# Design review: a minibinder against Nocardiopsis DNA polymerase III subunit epsilon

The starting design was a helical minibinder of 66 residues that sat with its second and third helices against the epsilon subunit of DNA polymerase III from Nocardiopsis. All structures and binding outcomes here were predicted by a model, and experiments might show otherwise.

Target sequence: MAEEWVALDFETANGDNGSVCRVGMVKVAGGAVTDRLLDYVQPPEPVSWFDPELAPFNGGVTAEDVRDAAQWPEMLKRITAFAGGAPVVAHFAPMEMEVVQRACMHSGVPVPEMEIGCSVVLARSVWTDSPDHKLKTLCARIGFDLDHHNPLSDAEGSARIVLELMRERGTPTLGGLCEREDVVLGRIGPDRAPAYCRKRRAPSPRFSRWNEESRAEPPAPDLDNADPDGPLYGATVCLSDTSRDKIELWGEIAAVGGTIAKNVTKKVTVLVVGDHSAVTAKRRKAEEYQAKGQPIAIIDEAELEQILREGA

Starting design: MNLEELKEEARILLLKYEDVDIEDIVEYLVEDFKKKTTDPDTTEEDIYDSIDKVVDKYRKKHGIKR

Predicted complex (target, then binder):
């Protein structure tokens, strides 16, 4: 009945993401904060220097602070024992995942099995009216007094953000919130590539078009039935940023005897451009080839439509 | 970040994360690149065209068909 999960934040000593030097964790059980962990960590030896330029961003942790602290292998055991196999949440979880992976690599220990959620992903799904989803902004929204760059305070802020999201959605568990918001938790482990926490939403229209285009094979030109005097007969045509569906246009171009090229090559004789206000890399490459003497025509989509109508 | 760096990142991620759907990797890359790009002349079409070149080569090398 009482769901258990934890929030996690790391501080790092230098620009290597494995240079962990402090950890803060908060345990949530039954919708309430029930335990806290705040410890120094000796950064793994290969990345053990303290960069003075980063001190303002790690809460001012020094080499002296960590001198007698646990090394990463022992600290990792404490972290995993504190989590107890429960899901972990972090604010912008890819960074915490990278810390664990790199610290394990530098220390020669296996990456633990962990499910990792992202309070940025969850908050973005619920609070679409927020100007941004920075930790400070979201903590201010919920009235939590954030002690910035204290990893325990940062972890508690993340936990309380998620609790408020759960309250607003009427979902008493992290799992319920994820289901309601169509969010999949991330995972790391010793025998797997990392998978990031993400919303399982309908893809954007542009992403959906790319996915369809990427999987499609352009049709061969219909040289037997096309008018051999037609303007695209024997042409090699590339499309750039057209407003019409590219797969439909490929079919129409092939029907009039044109060959489709997905990219601008030296064989391309026609580039069709859709958006006159934005010059694409394809258009710049076609212009470069024109300047070198390649017989390539750059036409707009309206000109293509005219040609296709006449060839029908 | 520029489009050459994006293509190299795409190549590396496709190699490292073979048990993650290509579509999930691409969605991350597009979103990540939009945040990191410094070139105001880079269009969304350019981002997808660049990634598609890498994805297409990857699918052909590994025998992945439609």
């Amino acid at each position: 009945m009482a769901e258990e999960w934890v929030a996690l934040d790391f501080e790092t000593a230098n620009g290597d993401n494995g240079s962990v030097c402090r950890v803060g964790m908060v345990k949530v059980a039954g919708g309430a904060v029930t335990d806290r962990l705040l410890d120094y960590v000796q950064p793994p030896e290969p990345v053990s220097w303290f960069d003075p330029e980063l001190a303002p961003f790690n809460g001012g942790v020094t080499a002296e602070d960590v001198r007698d602290a646990a090394q990463w292998p022992e600290m990792l055991k404490r972290i995993t024992a504190f989590a107890g196999g429960a899901p972990v949440v972090a604010h912008f979880a890819p960074m915490e995942m990278e810390v664990v992976q790199r610290a394990c690599m530098h220390s020669g220990v296996p990456v633990p099995e962990m499910e990792i959620g992202c309070s940025v992903v969850l908050a973005r799904s619920v609070w679409t009216d927020s100007p941004d989803h920075k930790l400070k902004t979201l903590c201010a929204r919920i009235g939590f007094d954030l002690d910035h760059h204290n990893p325990l305070s940062d972890a508690e802020g993340s936990a309380r953000i998620v609790l408020e999201l759960m309250r607003e959605r009427g979902t008493p568990t992290l799992g319920g919130l994820c289901e309601r918001e169509d969010v999949v938790l991330g995972r790391i482990g010793p025998d797997r590539a990392p998978a990031y926490c993400r919303k399982r939403r309908a893809p954007s229209p542009r992403f959906s078009r790319w996915n369809e285009e990427s999987r499609a094979e352009p049709p061969a030109p219909d040289l037997d039935n096309a008018d051999p005097d037609g303007p695209l007969y024997g042409a090699t045509v590339c499309l750039s940023d057209t407003s019409r569906d590219k797969i439909e246009l490929w079919g129409e171009i092939a029907a009039v005897g044109g060959t489709i090229a997905k990219n601008v090559t030296k064989k391309v004789t026609v580039l069709v451009v859709g958006d006159h206000s934005a010059v694409t890399a394809k258009r710049r490459k076609a212009e470069e080839y024109q300047a070198k003497g390649q017989p390539i025509a750059i036409i707009d989509e309206a000109e293509l439509e005219q040609i296709l109508r006449e060839g029908a | 970040m520029n489009l050459e760096e994006l293509k190299e990142e795409a190549r590396i991620l496709l190699l490292k994360y073979e048990d993650v759907d290509i579509e999930d990797i691409v969605e991350y890359l597009v979103e990540d690149f939009k945040k990191k790009t410094t070139d105001p002349d880079t269009t969304e079409e350019d981002i997808y065209d660049s990634i598609d070149k890498v994805v297409d080569k990857y699918r052909k090398k590994h025998g992945i068909k439609r």

The binder's Val26 and Tyr48 lay against target Phe207 and Trp210, and its Asp52 hydrogen-bonded to Trp210 and Ser214. Acidic side chains flanked this aromatic patch. On helix 2, Glu23, Asp24 and Glu27 paired with target Arg215, Arg198 and Arg201, respectively. On helix 3, Glu45 paired with target Arg206 and Lys246, Asp46 with Arg284, and Asp49 with Lys282.

## Helices 1 and 2 and the aromatic patch

With Val26→Ala included, the binder was predicted to track the starting design closely. Alanine still touched target Phe207 and Trp210, which suggested that valine's extra bulk was dispensable. Elsewhere, binder Leu13, Tyr28 and Lys35 gained contacts with target Ala193, Pro194 and Tyr196, while Glu44 left target Arg206. The starting design remained the incumbent, the best design so far and the parent of the next mutant.

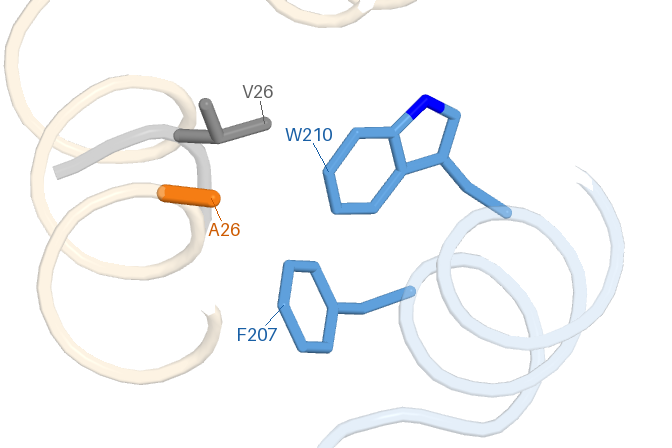
Val26→Ala beside target Phe207 and Trp210, with the old side chain gray, the new one orange and target residues blue. Here and below, any dashes link polar atoms that lie close in one sampled model; some don't hold up in repeat predictions, and the text doesn't count them.

Following Leu15→Gln and Tyr17→Phe, the complex showed improved predicted binding. Position 15, in helix 1, made no lasting target contact in either form. In the adjoining loop, Tyr17 had only grazed target Ala193, whereas Phe17 rested on Pro194 in a shifted pose. An aromatic ring suits the nonpolar face of proline, and losing the hydroxyl may have eased that fit, but neither edit was tested alone. Both were carried forward.

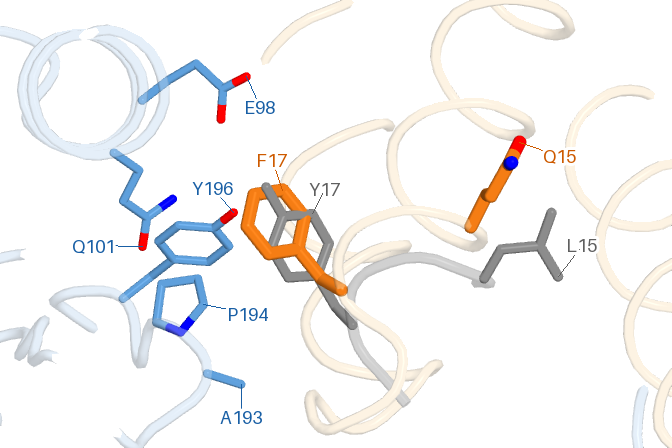
Tyr17→Phe and Leu15→Gln, with target Glu98, Gln101, Ala193, Pro194 and Tyr196.

Val26→Glu and Tyr28→Arg, compared with the incumbent, produced far looser computed binding. Val26 had lain against target Phe207 and Trp210, and Tyr28 against Pro94 and Tyr196, but the mutant could not be placed reliably. Burying a carboxylate against aromatic rings is costly, which could explain why position 26 had tolerated alanine while this mutant fared so badly. Losing the tyrosine ring may have mattered as much. Neither edit was kept.

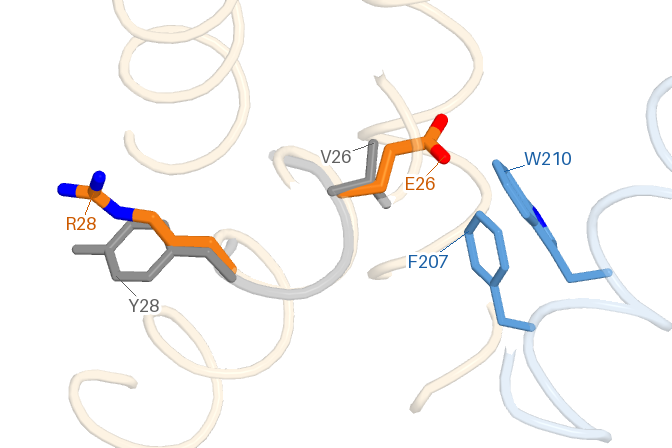
Val26→Glu and Tyr28→Arg with target Phe207 and Trp210, the old binder overlaid on the new pose.

The next edits were Ile12→Trp and Ile22→Phe, and the modelled hold on the target was looser. Position 12 had no steady target contact before or after. Ile22 had brushed target Trp210, and Phe22 lost even that as the pose shifted. The larger rings may have disturbed the binder's own helix packing, though the contacts explained little. The incumbent stood.

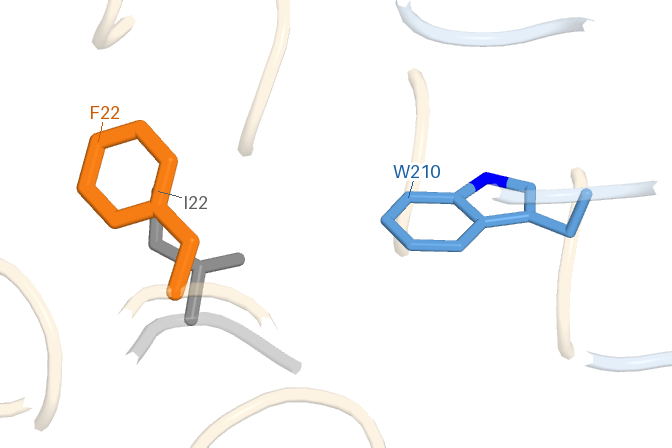
Ile22→Phe, shown with target Trp210.

## Helix 3 and the basic patch

Carrying Asp49→Lys and Lys53→Leu, the binder was expected to underperform the incumbent. Asp49 had formed a salt bridge with target Lys282, and Lys53 had leaned on Asn263. The mutant took a different pose, in which neither new residue engaged the target. A lysine facing Lys282 would turn attraction into repulsion, a plausible cause that could not be separated from the edit at position 53. Both were dropped.

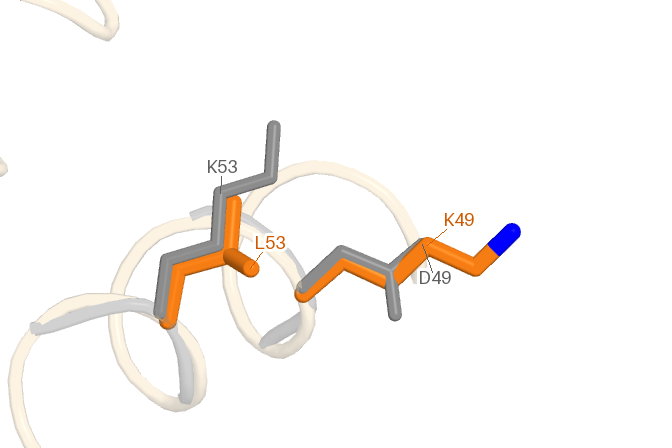
Asp49→Lys and Lys53→Leu, with the old binder superimposed on the new pose.

After Glu45→Gln and Arg59→Glu, predicted binding was severely impaired, and no trustworthy pose emerged. Glu45 had bridged target Arg206 and Lys246 and hydrogen-bonded to the backbone of Asp241. Arg59 had hydrogen-bonded to target Ser214. Each had also sat near a like charge on the target, Asp241 and Arg215 respectively, but any relief of that repulsion was apparently outweighed by what was lost. The incumbent was retained.

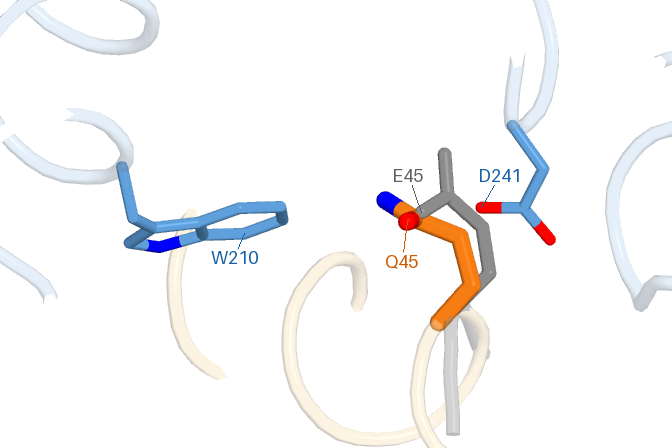
Glu45→Gln with target Trp210 and Asp241, the old binder laid over the new pose.

Relative to the incumbent, Asp46→His with Asp49→Glu gave much weaker modelled binding. Asp46 had nestled against target Thr280 and Ala281, hydrogen-bonding to the Ala281 backbone and pairing with Arg284, while Asp49 had held Lys282. The mutant's placement was too uncertain to assign contacts. Histidine removed a negative charge and glutamate lengthened the reach of another, so either could have spoiled a site suited to short acids. The pair was discarded.

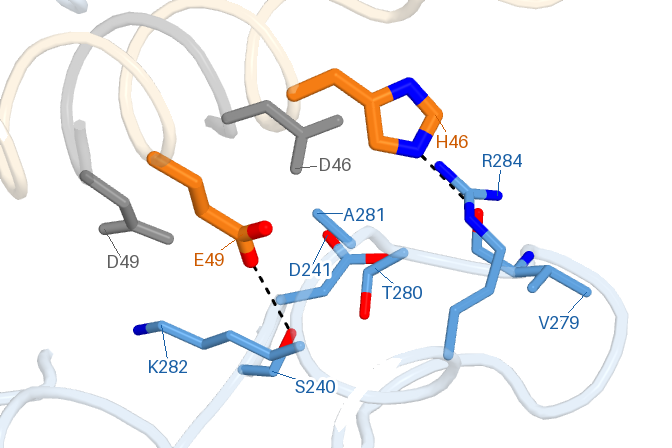
Asp46→His and Asp49→Glu among target residues including Thr280, Ala281, Lys282 and Arg284.

Phe17→Leu was then combined with Asp46→Pro, and the predicted hold was far looser. The model found no dependable arrangement for the complex. The edits removed both the ring that had rested on target Pro194 and the carboxylate that had paired with Arg284, and proline may also have constrained the start of helix 3. Suspicion again fell on the loss of Asp46, without isolating it. Neither edit went forward.

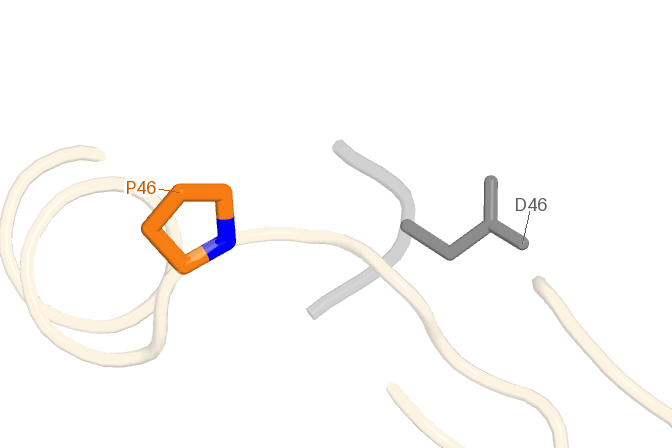
Asp46→Pro, with the old binder overlaid on the new pose.

## The edge of helix 2 and the binder's loops

As long as Glu23→Gln was included, the binder was predicted to outbind the incumbent. Glu23 had touched target Phe207 and Asn211 and paired with Arg215. Gln23 gave up that salt bridge and settled against Pro203 and Phe207, where a neutral amide is probably easier to accommodate than a charge.

As the pose shifted, binder Asp21 paired with target Arg198, and Glu45 gained a hydrogen bond to Ser240 while losing its bridge to Arg206. Binder Asp49 also lost its packing against Lys282, and Arg59 its bond to the Ser214 backbone. The benefit may therefore have come from the wider rearrangement. This mutant became the incumbent.

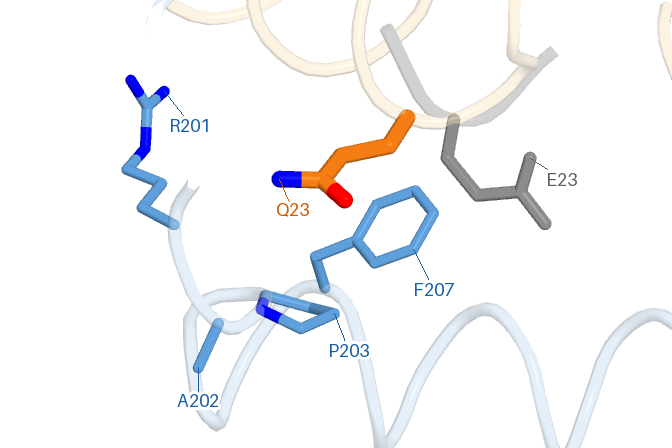
Glu23→Gln with target Arg201, Ala202, Pro203 and Phe207, the old binder superimposed on the new pose.

Following Asp19→Thr, the complex showed impaired computed binding. Asp19, in the loop before helix 2, had rested on target Ala193, whereas threonine only skimmed Tyr196. Binder Asp21 lost target Arg198 and Glu45 lost Ser240, while the earlier contacts of Glu45 with Arg206 and Asp49 with Lys282 returned. This partial reversal of the previous rearrangement may have accounted for the decline. The incumbent was unchanged.

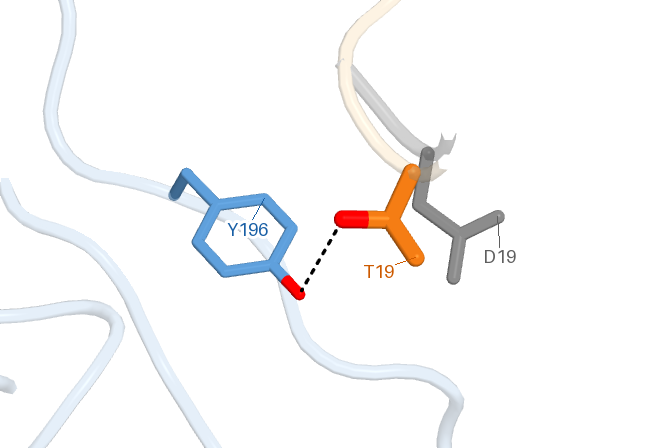
Asp19→Thr with target Tyr196, the old binder laid over the new pose.

Thr38→Asp, set against the incumbent, produced looser predicted binding. Neither residue at this loop position had a stable target contact, so the effect was presumably indirect. The pose shifted and several older contacts returned, while binder Asp21 parted from target Arg198, Gln23 left Pro203, and Glu45 lost its hydrogen bond to Ser240. Thr38 was retained.

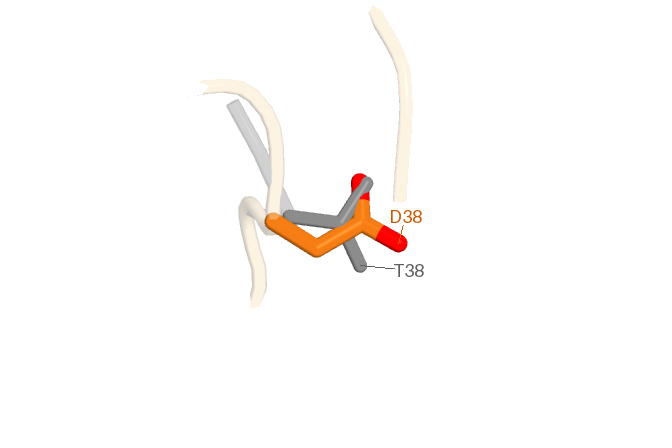
Thr38→Asp, with the old binder superimposed on the new pose.

Asn2→Thr was paired with Asp19→Thr, and the modelled hold was tighter. Position 2 had no persistent target contact in either form. Thr19 only brushed target Ala193, where aspartate had packed, and binder Arg59 lost a hydrogen bond to target Asn211. These contacts did not explain the gain. Since Asp19→Thr alone had fared worse, the difference pointed to Thr2, acting either independently or together with Thr19. Both edits entered the incumbent.

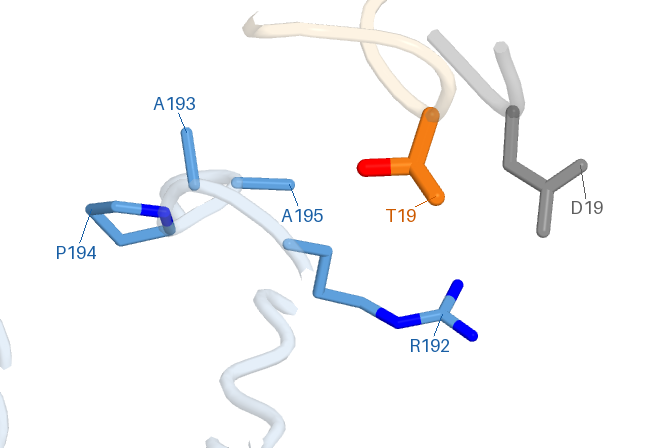
Asp19→Thr beside target Arg192, Ala193, Pro194 and Ala195.

With Glu27→Asp in place, the binder was expected to bind about as well as the incumbent. The shorter acid kept the salt bridge to target Arg201 but lost the hydrogen bonds to Ser204 and the contact with Phe207. In the shifted pose, binder Thr19 gained a hydrogen bond to target Arg187. Either charge mattered more than reach at position 27, or the new bond compensated. Glu27 stayed.

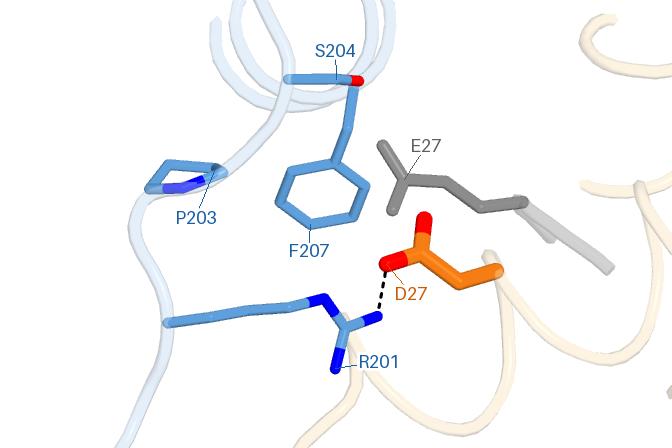
Glu27→Asp with target Arg201, Pro203, Ser204 and Phe207.

## Around target Phe207 and Lys282

After Gln23→Tyr and Asp49→Glu, computed binding was greatly impaired. Tyr23 kept glutamine's contacts with target Pro203 and Phe207 and added Asn211. Glu49 touched target Lys282 but no longer formed the salt bridge, and binder Arg59 lost its packing against Arg215 as the pose moved. Both mutants containing Glu49 had now fared far worse, suggesting that the longer acid fitted poorly, although tyrosine's bulk could also have contributed. Neither edit was adopted.

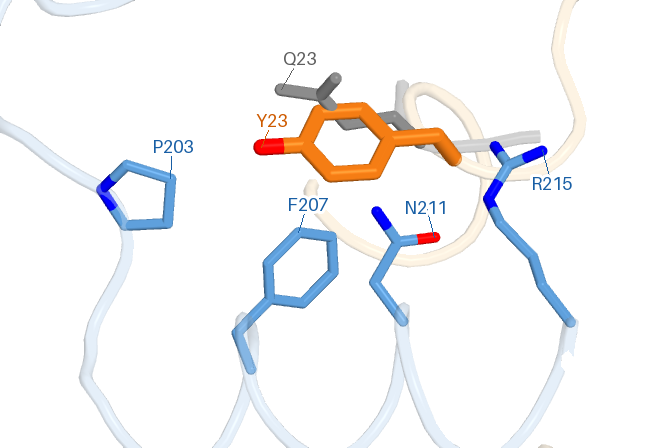
Gln23→Tyr with target Pro203, Phe207, Asn211 and Arg215, the old binder overlaid on the new pose.

Val20→Arg and Glu45→Asp gave looser predicted binding than the incumbent. Val20 had grazed target Pro194, whereas Arg20 formed a salt bridge with Glu115. Asp45 kept the bridges to target Lys246 and Lys282 and added Arg206, but lost Ser240. In the shifted pose, target Arg284 paired with binder Asp39 and Asp41 instead of Asp46, and packing was lost between binder Glu44 and Arg206 and between binder Asp52 and Trp210. The new ion pairs apparently did not repay those losses, and the edits were set aside.

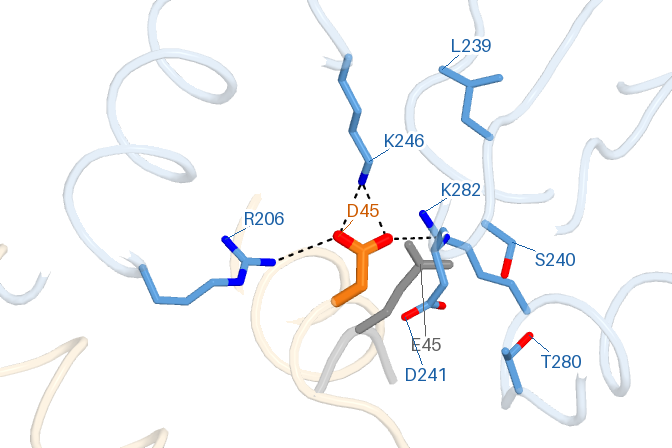
Glu45→Asp among target residues including Arg206, Ser240, Asp241, Lys246 and Lys282.

## The whole interface

The best design carried Asn2→Thr, Leu15→Gln, Tyr17→Phe, Asp19→Thr and Glu23→Gln. It was predicted to bind far better than the start, with a confidently modelled interface.

Final design: MTLEELKEEARILLQKFETVDIQDIVEYLVEDFKKKTTDPDTTEEDIYDSIDKVVDKYRKKHGIKR

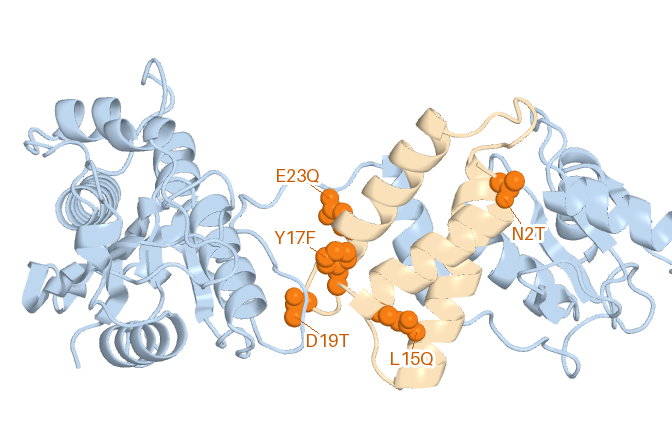
The final complex, with the target pale blue, the binder pale orange and side chains that differ from the start as orange spheres.

The predictions favored a binder that covered target Phe207 and Trp210 with nonpolar or aromatic side chains at positions 26, 48 and 55, edged by hydrogen bonds from Asp52 and Arg59. Of these, only position 26 was edited alone, and alanine sufficed there. Around that patch they favored acids: Asp24 facing target Arg198, either acid at 27 facing Arg201, Glu45 between Lys246 and Lys282, Asp46 at Arg284, and Asp49 at Lys282. At the rim they preferred neutral Gln23 and, as pairs, Phe17 with Gln15 and Thr2 with Thr19.

The predictions disfavored mutants with a charge at position 26, bulky rings at 12, 22 or 23, or altered acids at 45, 46 or 49, even when the charge was preserved, though all of that evidence came from paired edits. Aspartate at 38 and Thr19 without Thr2 also fared worse. Added salt bridges were no guarantee of tighter predicted binding, and every improvement left the sequence of helix 3 intact.